Refining a nanobody against a Faecalibaculum rodentium MmcQ/YjbR family DNA-binding protein

The target sequence, which may be one domain of the protein: MWKKFSNYAVFRHPENGKWFALLMEPTWEELHLPGEGKTEILEVKYPANLKQELGGIPGILPAYHMNRNNWISVLADGSVPEEIIRRVLETSWQLTEK

The starting binder, a 116-residue nanobody: QVQLQESGGGLVQPGGSLRLSCAASGDVSNILLVGWYRQSPGKQRELVATIDDGGDPDHVYSVKGRFTISRENAKNAWYLQMNSLKPEDTGVYYCHALVLRGPESWGQGTQVTVSS

The two are predicted to dock like this:
């Protein structure tokens, strides 16, 4: 959790400045999900044709403010296993390289 | 804070074109992403297109090939060129900005009506 970036944290490639991940604090209502208050999500590029490998994993959500065909949201509240977090970040990194 | 103001909506015949504009003021240097959304009667607001701070556009499938999001850095302005308009494109169009270290911003919306 990046508390020093209270609303967002952006992770960028050094060579081209493209961001490959965005950490956000939406409410459960903003995500159109049951729950009260805010949660944390990691927004990453993950095309629809690759999403099948993530099927059934709790905490993988439709993209927030991004095209759902090209992006996903991942709960960053500790509920998603670290290996899945690494996998989605690595995938997004590779897809956003020039 | 970032303030957004939309313009360019109106009434147009099917097959026609409109260009929506979104002008940003305030602390605009922290805008990460601008998006256009629309809300049709009786439906939830839905994303139409985004453009990030690197200038990379992304369009949802239903408008790809017909709509083009763009930006003009010198004016802190973003545009949605809408061609080949259909009645189902009718709705209120909203400009949205994701802002680093600040609240997100929405414009007030501009009405687009495509009527035969």
């Amino acid at each position: 959790m990046w508390k020093k970036f209270s609303n967002y944290a952006v992770f960028r490639h050094p060579e081209n400045g493209k961001w490959f991940a965005l950490l956000m604090e939406p409410t459960w209502e903003e995500l159109h999900l049951p729950g009260e208050g805010k949660t944390e999500i990691l927004e990453v590029k993950y095309p629809a044709n690759l999403k099948q490998e993530l099927g059934g994993i709790p905490g993988i959500l439709p993209a927030y403010h991004m095209n759902r065909n090209n992006w996903i949201s991942v709960l960053a509240d500790g509920s998603v296993p670290e290996e899945i977090i690494r996998r989605v970040l690595e995938t997004s990194w590779q897809l956003t390289e020039k | 804070q970032v303030q957004l103001q939309e313009s360019g909506g109106g009434l147009v015949q099917p097959g026609g074109s409109l260009r929506l504009s979104c002008a940003a003021s305030g602390d605009v240097s922290n805008i990460l992403l601008v998006g256009w959304y629309r809300q049709s009667p009786g439906k939830q607001r839905e994303l139409v297109a985004t453009i990030d701070d690197g200038g990379d556009p992304d369009h949802v499938y239903s408008v790809k090939g017909r709509f083009t999001i763009s930006r003009e850095n010198a004016k802190n302005a973003w545009y949605l060129q809408m061609n080949s308009l259909k009645p189902e494109d009718t709705g209120v169009y909203y400009c949205h900005a994701l802002v680093l270290r600040g609240p997100e911003s929405w414009g007030q919306g501009t009405q687009v009506t495509v009527s035969s």

The site consists largely of target loops, including those bearing Phe5 to Tyr8, Asn16 to Trp19 and Tyr64 to Asn70, with Val10 and Arg12 on a strand. The binder meets it with all three CDR loops and part of its framework. Residues are numbered sequentially along each chain, not by an antibody scheme.

All structures and all effects on binding are computed, not measured. Each variant is made from and compared with the baseline, the best design so far, and its changes carry forward only if it becomes the new baseline.

1. Problem: Thr50Lys replaces a CDR2 threonine that grazes target His65. Is this variant predicted to bind worse than the baseline? Solution: Yes, far worse. It cannot be placed on the target with confidence, so its contacts are unknown. A long, charged side chain probably fits poorly in the space threonine occupies.

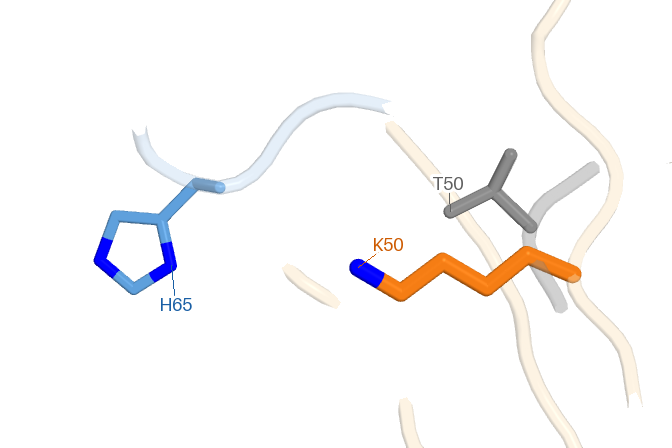
Thr50Lys is shown with target His65, the old side chain in gray, the new one in orange and the target in blue. Here and below, any dashes link polar atoms that lie close in one sampled model; the text follows the consensus of the predictions, so the two can differ.

2. Problem: In CDR2, Asp53 and Asp56 form salt bridges with target Arg12 and Lys18, respectively. Would Asp53Trp + Asp56Ala strengthen the modelled grip? Solution: No, the predicted grip weakens greatly, and no reliable complex emerges. Losing both charge pairs is a plausible cause, as is the bulk of tryptophan.

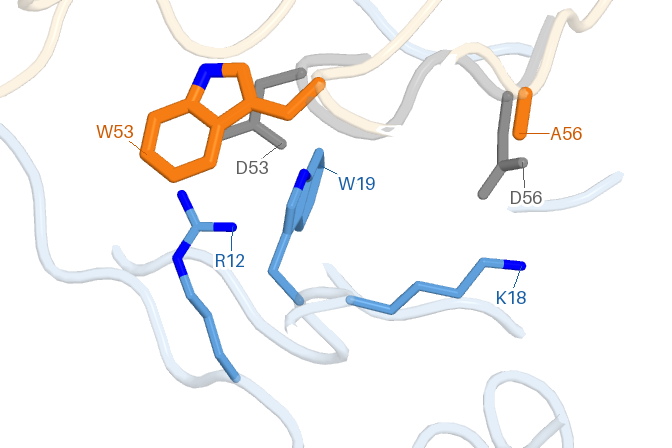
Asp53Trp + Asp56Ala is overlaid on the earlier pose, with target Arg12, Lys18 and Trp19.

3. Problem: Leu33 in CDR1 rests against target Met66, and Glu104 in CDR3 hydrogen-bonds to target His65. Does Leu33Arg + Glu104Asp give better predicted affinity? Solution: No, predicted affinity is poorer. Arg33 lies against target Trp19 and bonds to the target's His65 backbone, while Asp104 bonds to target Tyr8. Binder Leu98 loses its packing with target His65. The new contacts may not repay the loss of snug leucine packing.

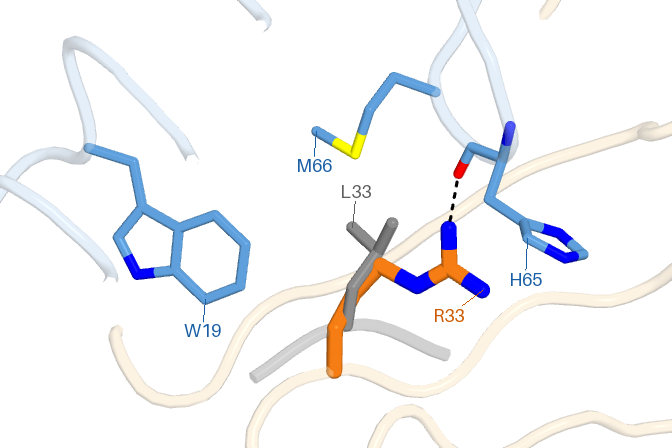
Leu33Arg is shown with target Trp19, His65 and Met66.

4. Problem: Leu32 in CDR1 brushes target Arg12, Trp19 and Leu22, while Arg101 in CDR3 has no lasting partner. Is Leu32Val + Arg101Lys likely to strengthen binding? Solution: No, the prediction is about neutral. Val32 lightly meets target Val10, Arg12 and Trp19, and Lys101 makes a backbone hydrogen bond to target Asn7. Both changes preserve side-chain character, which may be why little shifts.

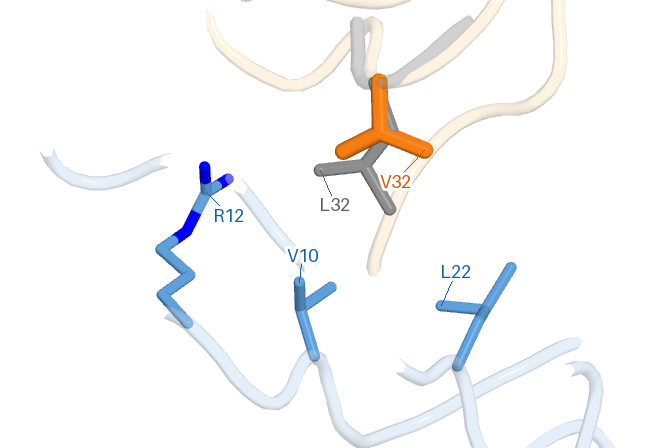
Leu32Val is shown with target Val10, Arg12 and Leu22.

5. Problem: Asp58 in CDR2 hydrogen-bonds to target Asn67 and Asn70. Binder Leu33 and Glu104 meet target Met66 and His65, and Gly102 in CDR3 has no stable contact. If the baseline acquires Leu33Tyr + Asp58Asn + Gly102Thr + Glu104Asp, which way is binding expected to move? Solution: Sharply downward, the prediction says, with no dependable placement. Neutral asparagine may accept hydrogen bonds less well than aspartate, but any of the four changes could be responsible.

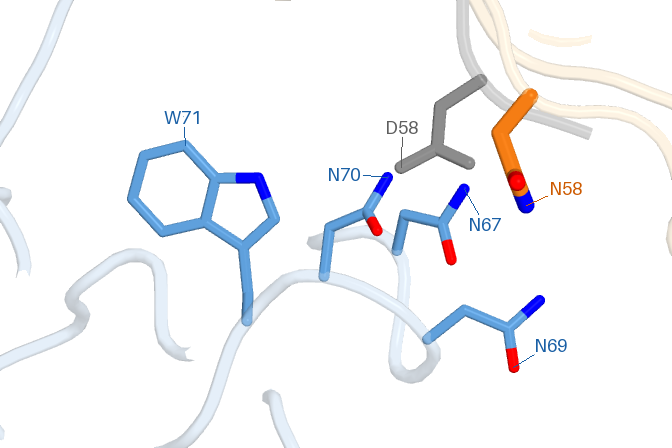
Asp58Asn is shown with target Asn67, Asn69, Asn70 and Trp71.

6. Problem: Asp58Gln + His96Asn alters the same partner of target Asn67 and Asn70, plus a CDR3 histidine lying against target His65. Is this version predicted to be the better binder? Solution: No, it is computed to be much poorer, and its position is uncertain. Glutamine's extra length and missing charge may disturb the hydrogen bonds, though this variant cannot separate the two changes.

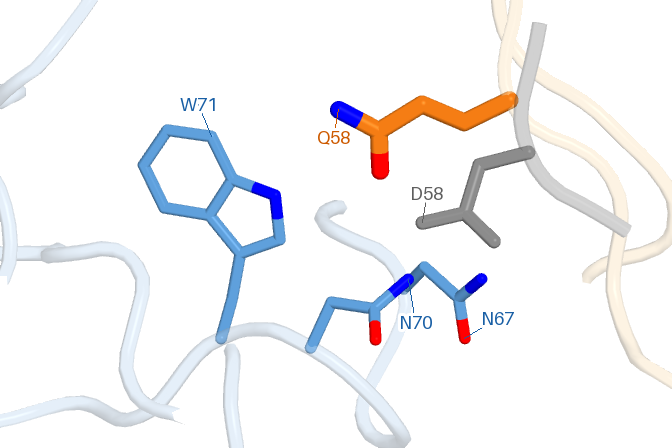
Asp58Gln is shown with target Asn67, Asn70 and Trp71.

7. Problem: Leu98 in CDR3 sits against the rings of target Tyr8 and His65. Is Leu98Asn predicted to bind worse than the baseline? Solution: Yes, far worse, with no trustworthy complex. This lone change shows that the position matters. The likely reason is that a small polar amide cannot replace leucine's hydrophobic surface against those rings.

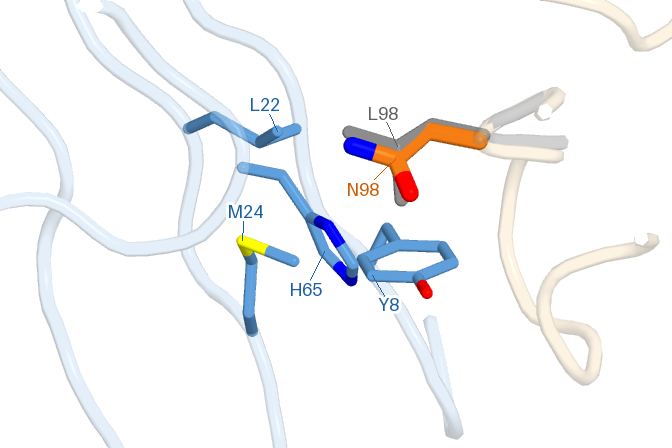
Leu98Asn is overlaid on the earlier pose, with target Tyr8, Leu22, Met24 and His65.

8. Problem: Binder Arg101 holds no steady contact. Would Arg101Lys alone tighten the modelled grip? Solution: No, predicted binding stays roughly where it is. Lys101 skims target Ser6 and Asn7, binder Leu32 gains packing with target Leu22, and binder Leu98 loses it with target His65. Read alongside variant 4, this suggests that Leu32Val is also close to neutral.

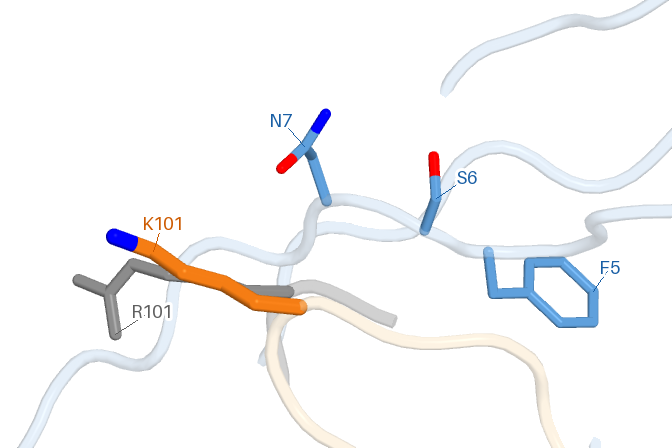
Arg101Lys is shown with target Phe5, Ser6 and Asn7.

9. Problem: Binder Asp56 forms a salt bridge with target Lys18, while binder Gly102 lacks a regular partner. Does Asp56Glu + Gly102Ala give better predicted affinity? Solution: Yes, and this variant becomes the baseline. Glu56 only grazes target Lys18, and Ala102 brushes target Phe5 and Ser6. Elsewhere, binder Leu32 settles against target Trp19, and framework Tyr61 gains a backbone hydrogen bond to target Asn69. The changed residues' own contacts do not explain the gain; a small shift in how the binder sits might.

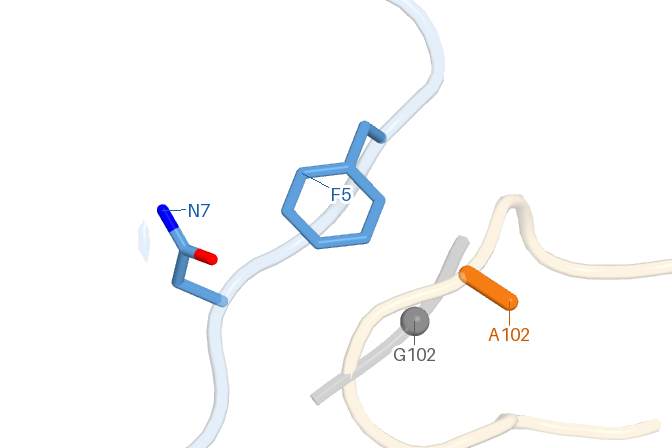
Gly102Ala is shown with target Phe5 and Asn7.

10. Problem: Binder Leu32 now nestles against target Tyr8, Val10 and Trp19, and binder Leu98 against target Tyr8, Met24 and His65. In CDR3, Leu100 skims target Tyr8, and Arg101 skims target Phe5 and Ser6. Is Leu32Asp + Leu98Gln + Leu100Arg + Arg101Glu likely to strengthen binding? Solution: No, it is predicted to weaken binding greatly, leaving no clear pose. Polar groups at 32 and 98 probably suit this largely hydrophobic patch poorly, in line with variant 7.

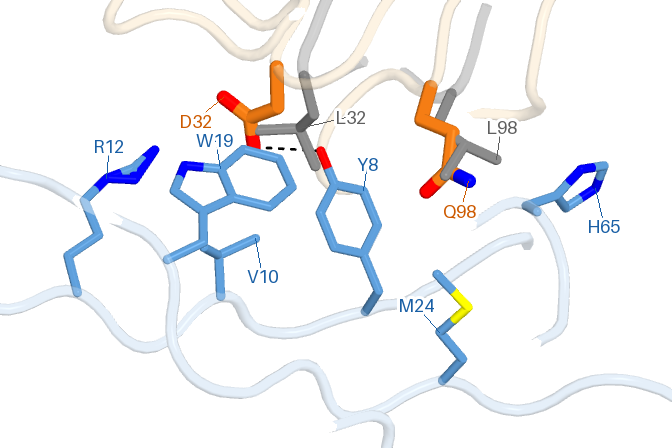
Leu32Asp + Leu98Gln is shown with target Tyr8, Val10, Arg12, Trp19, Met24 and His65.

11. Problem: Binder Leu32 and Leu33 together cover target Tyr8, Val10, Trp19 and Met66. Binder Asp58 bonds to target Asn67, Asn70 and Trp71, and Pro103 in CDR3 leans on target Phe5. With Leu32Val + Leu33Val + Asp58Ser + Pro103Leu, which way would predicted binding move? Solution: Steeply downward, and no arrangement is convincing. Leu32Val appears tolerated earlier, so suspicion falls on the shortened side chains at 33 and 58 or the loss of proline's rigidity.

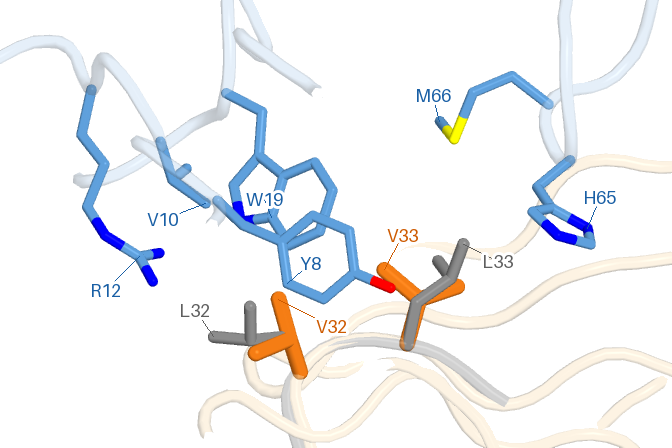
Leu32Val + Leu33Val is overlaid on the earlier pose, with target Tyr8, Val10, Arg12, Trp19, His65 and Met66.

12. Problem: Leu32Tyr + Asp58Glu + His59Ser + Leu98Gln replaces two leucines against target Tyr8, the aspartate bonded to target Asn67, Asn70 and Trp71, and a CDR2 histidine with a backbone bond to target Asn67. Is this version expected to be the better binder? Solution: No, it is predicted to be far poorer and cannot be reliably positioned. A polar residue at 98 is again suspect, and glutamate at 58 may be too long despite keeping the charge.

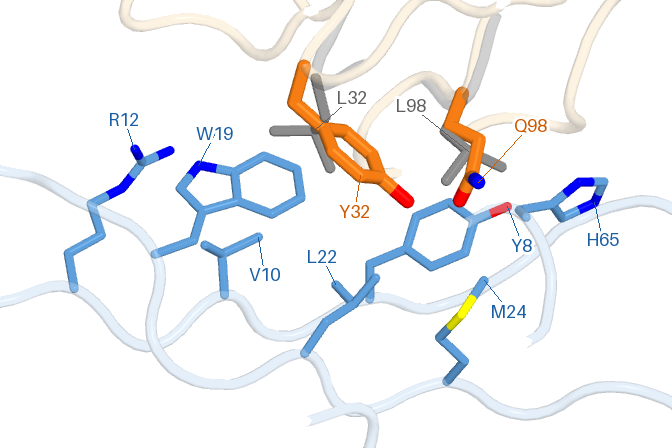
Leu32Tyr + Leu98Gln is overlaid on the earlier pose, with target residues including Tyr8, Val10, Trp19 and His65.

13. Problem: Binder Thr50 lightly touches target His65, as binder Ala102 does target Phe5 and Ser6. Is Thr50Glu + Ala102Gly predicted to bind worse than the baseline? Solution: Yes, far worse, without a credible complex. Glycine merely restores the starting residue, so Glu50 is the likelier cause. Together with variant 1, this suggests that position 50 resists long side chains of either charge.

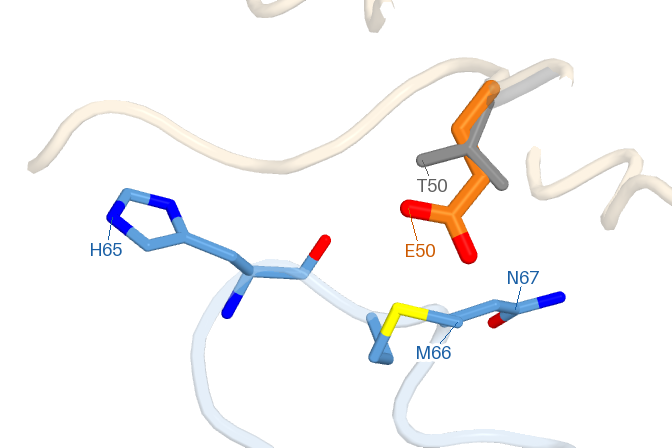
Thr50Glu is overlaid on the earlier pose, with target His65, Met66 and Asn67.

14. Problem: Binder Asp58 bonds to target Asn67, Asn70 and Trp71, while binder Leu100 just reaches target Tyr8. Would Asp58His + Leu100Ile strengthen the modelled grip? Solution: No, the predicted grip is much weaker and the pose unresolved. Leu100Ile is a mild swap at a marginal contact, so the likelier trouble is that histidine cannot reproduce the carboxylate's hydrogen bonds.

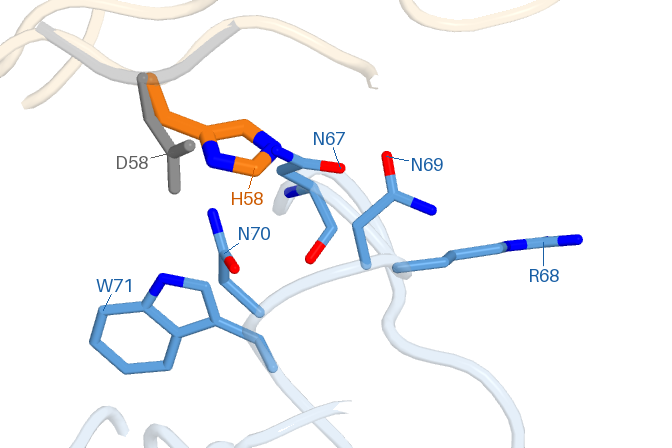
Asp58His is overlaid on the earlier pose, with target Asn67, Arg68, Asn69, Asn70 and Trp71.

15. Problem: Gly54 in CDR2 has no persistent contact, and binder His96 rests on target His65. Binder Leu100 grazes target Tyr8, and binder Ala102 grazes target Phe5 and Ser6. Does Gly54Asn + His96Asn + Leu100Arg + Ala102Ser give better predicted affinity? Solution: Yes, and all four changes enter the baseline. Asn54 hydrogen-bonds to the backbone of target Gly17, and Ser102 makes a backbone bond to target Asn7. These bonds may outweigh Asn96's fainter contact with target His65 and Arg100's closeness to the like-charged target Arg12, though no change is tested alone. Since His96Asn is accommodated here, Asp58Gln looks the likelier culprit in variant 6.

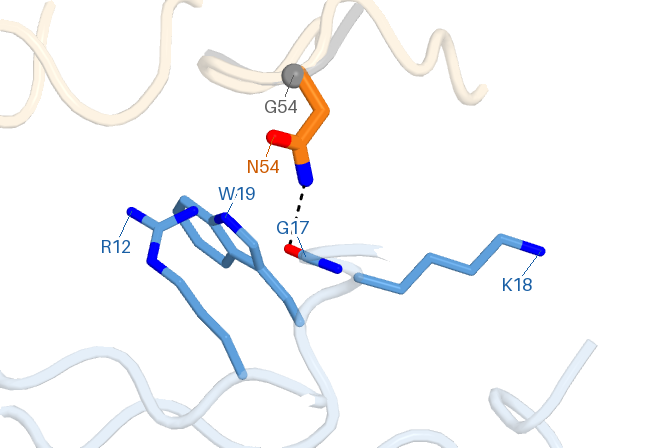
Gly54Asn is shown with target Arg12, Gly17, Lys18 and Trp19.

16. Problem: Gly55 in CDR2 makes no sustained contact with the target. Is Gly55Asp likely to strengthen binding? Solution: Yes, stronger binding is predicted, and the change joins the baseline. Asp55 has no steady partner either, but binder Asn54 gains a bond to the target's Asn16 backbone and packing with target Gly17, while binder Glu56 settles against target Lys18. Replacing a flexible glycine may favor a loop shape that presents its neighbors better.

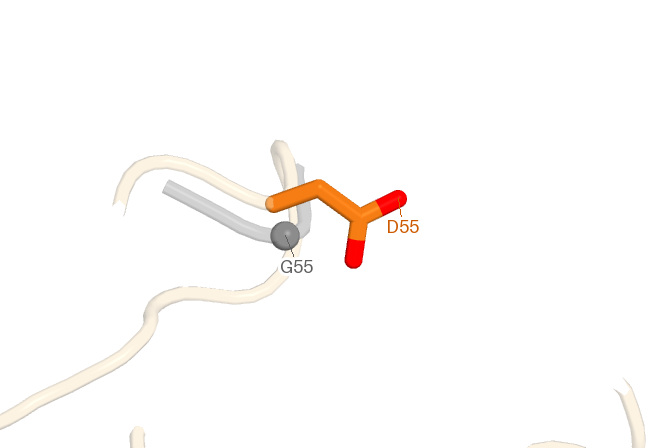
Gly55Asp is shown with no target residue close enough to be drawn.

17. Problem: Binder Asp53 pairs with target Arg12 and now also hydrogen-bonds to and lies against target Trp19. Binder Asp58 bonds to target Asn67 and Asn70. If the baseline acquires Asp53Val + Asp58Val, where is binding expected to go? Solution: Far downward in the prediction, with no settled pose. Valine's side chain offers neither charge nor hydrogen bonds, so both polar anchors are presumably lost.

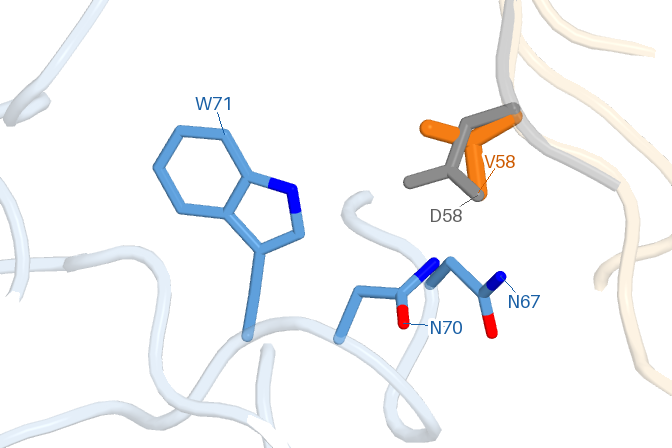
Asp58Val is overlaid on the earlier pose, with target Asn67, Asn70 and Trp71.

18. Problem: Binder Thr50 and Asn96 brush target His65, binder Glu56 lies along target Lys18, and binder Leu98 contacts target Tyr8 and His65. Is Thr50Tyr + Glu56Arg + Asn96Ala + Leu98Ile predicted to make a better binder? Solution: No, a far poorer one. Tyr50 presses on target Met66 and Asn67, and Arg56 bonds to the target's Asn16 backbone while lying against the positive target Lys18. Ala96 has no steady contact, Ile98 keeps only target Tyr8, and binder Asp53 loses its hold on target Trp19. A new contact between framework Gln44 and target His32 suggests that the binder has tilted, perhaps to accommodate the bulky tyrosine.

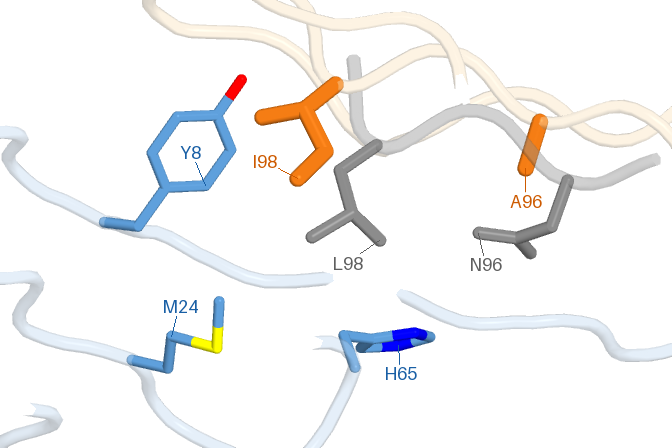
Leu98Ile + Asn96Ala is shown with target Tyr8, Met24 and His65.

19. Problem: Binder Ser102 now makes glancing contact with target Phe5, Ser6 and Tyr8. Is Ser102Tyr predicted to bind worse than the baseline? Solution: No, the two are comparable, and the baseline stays. Tyr102 only skims target Ser6 and Tyr8, so this position seems to have room for a ring but little use for one.

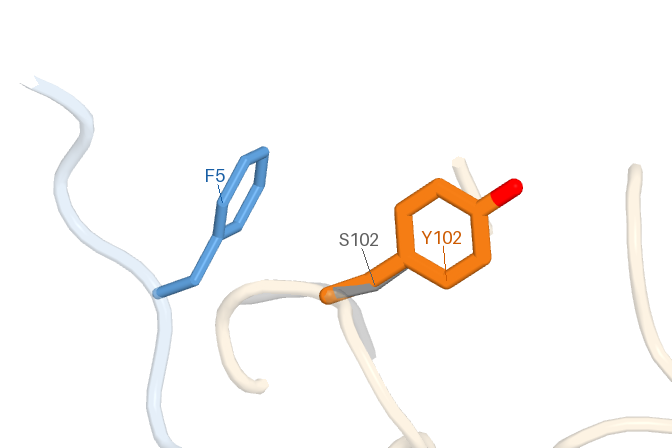
Ser102Tyr is shown with target Phe5.

The best design overall is variant 16, which is predicted to bind far better than the start and has a confidently modelled interface. Relative to the start, it carries Gly54Asn + Gly55Asp + Asp56Glu + His96Asn + Leu100Arg + Gly102Ser.

Its sequence is: QVQLQESGGGLVQPGGSLRLSCAASGDVSNILLVGWYRQSPGKQRELVATIDDNDEPDHVYSVKGRFTISRENAKNAWYLQMNSLKPEDTGVYYCNALVRRSPESWGQGTQVTVSS

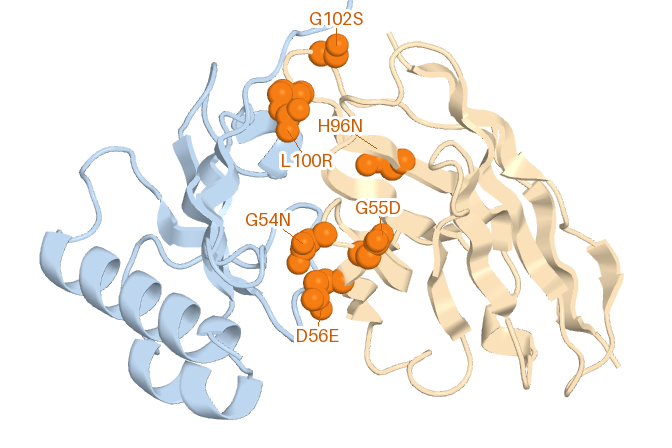
The final complex is shown with the target in pale blue, the binder in pale orange and the side chains that differ from the start as orange spheres.

The predictions favor a binder that combines short acidic anchors with hydrophobic packing. Binder Asp53 engages target Arg12 and Trp19, and binder Asp58 bonds to target Asn67 and Asn70. Every variant replacing either aspartate fares far worse, although each also carries other changes. Binder Leu98 covers target Tyr8 and His65, while binder Leu32 and Leu33 cover target Tyr8, Val10, Trp19 and Met66. Leucine is the supported choice at 33 and 98, and valine appears acceptable at 32. The framework's Tyr37, Leu47 and Tyr61 also meet the target's His65 to Asn69 stretch, but no variant tests them.

The predicted gains come around this core. They favor Asn54 reaching the target backbone at Asn16 and Gly17, with Asp55 beside it, the only change that helps when tested alone. Binder positions 101 and 102 allow some variety, and the salt bridge at 56 appears dispensable. The predictions argue against long or bulky side chains at binder position 50, polar ones in place of the leucines at 32, 33 and 98, and giving up the aspartate at 53 or 58.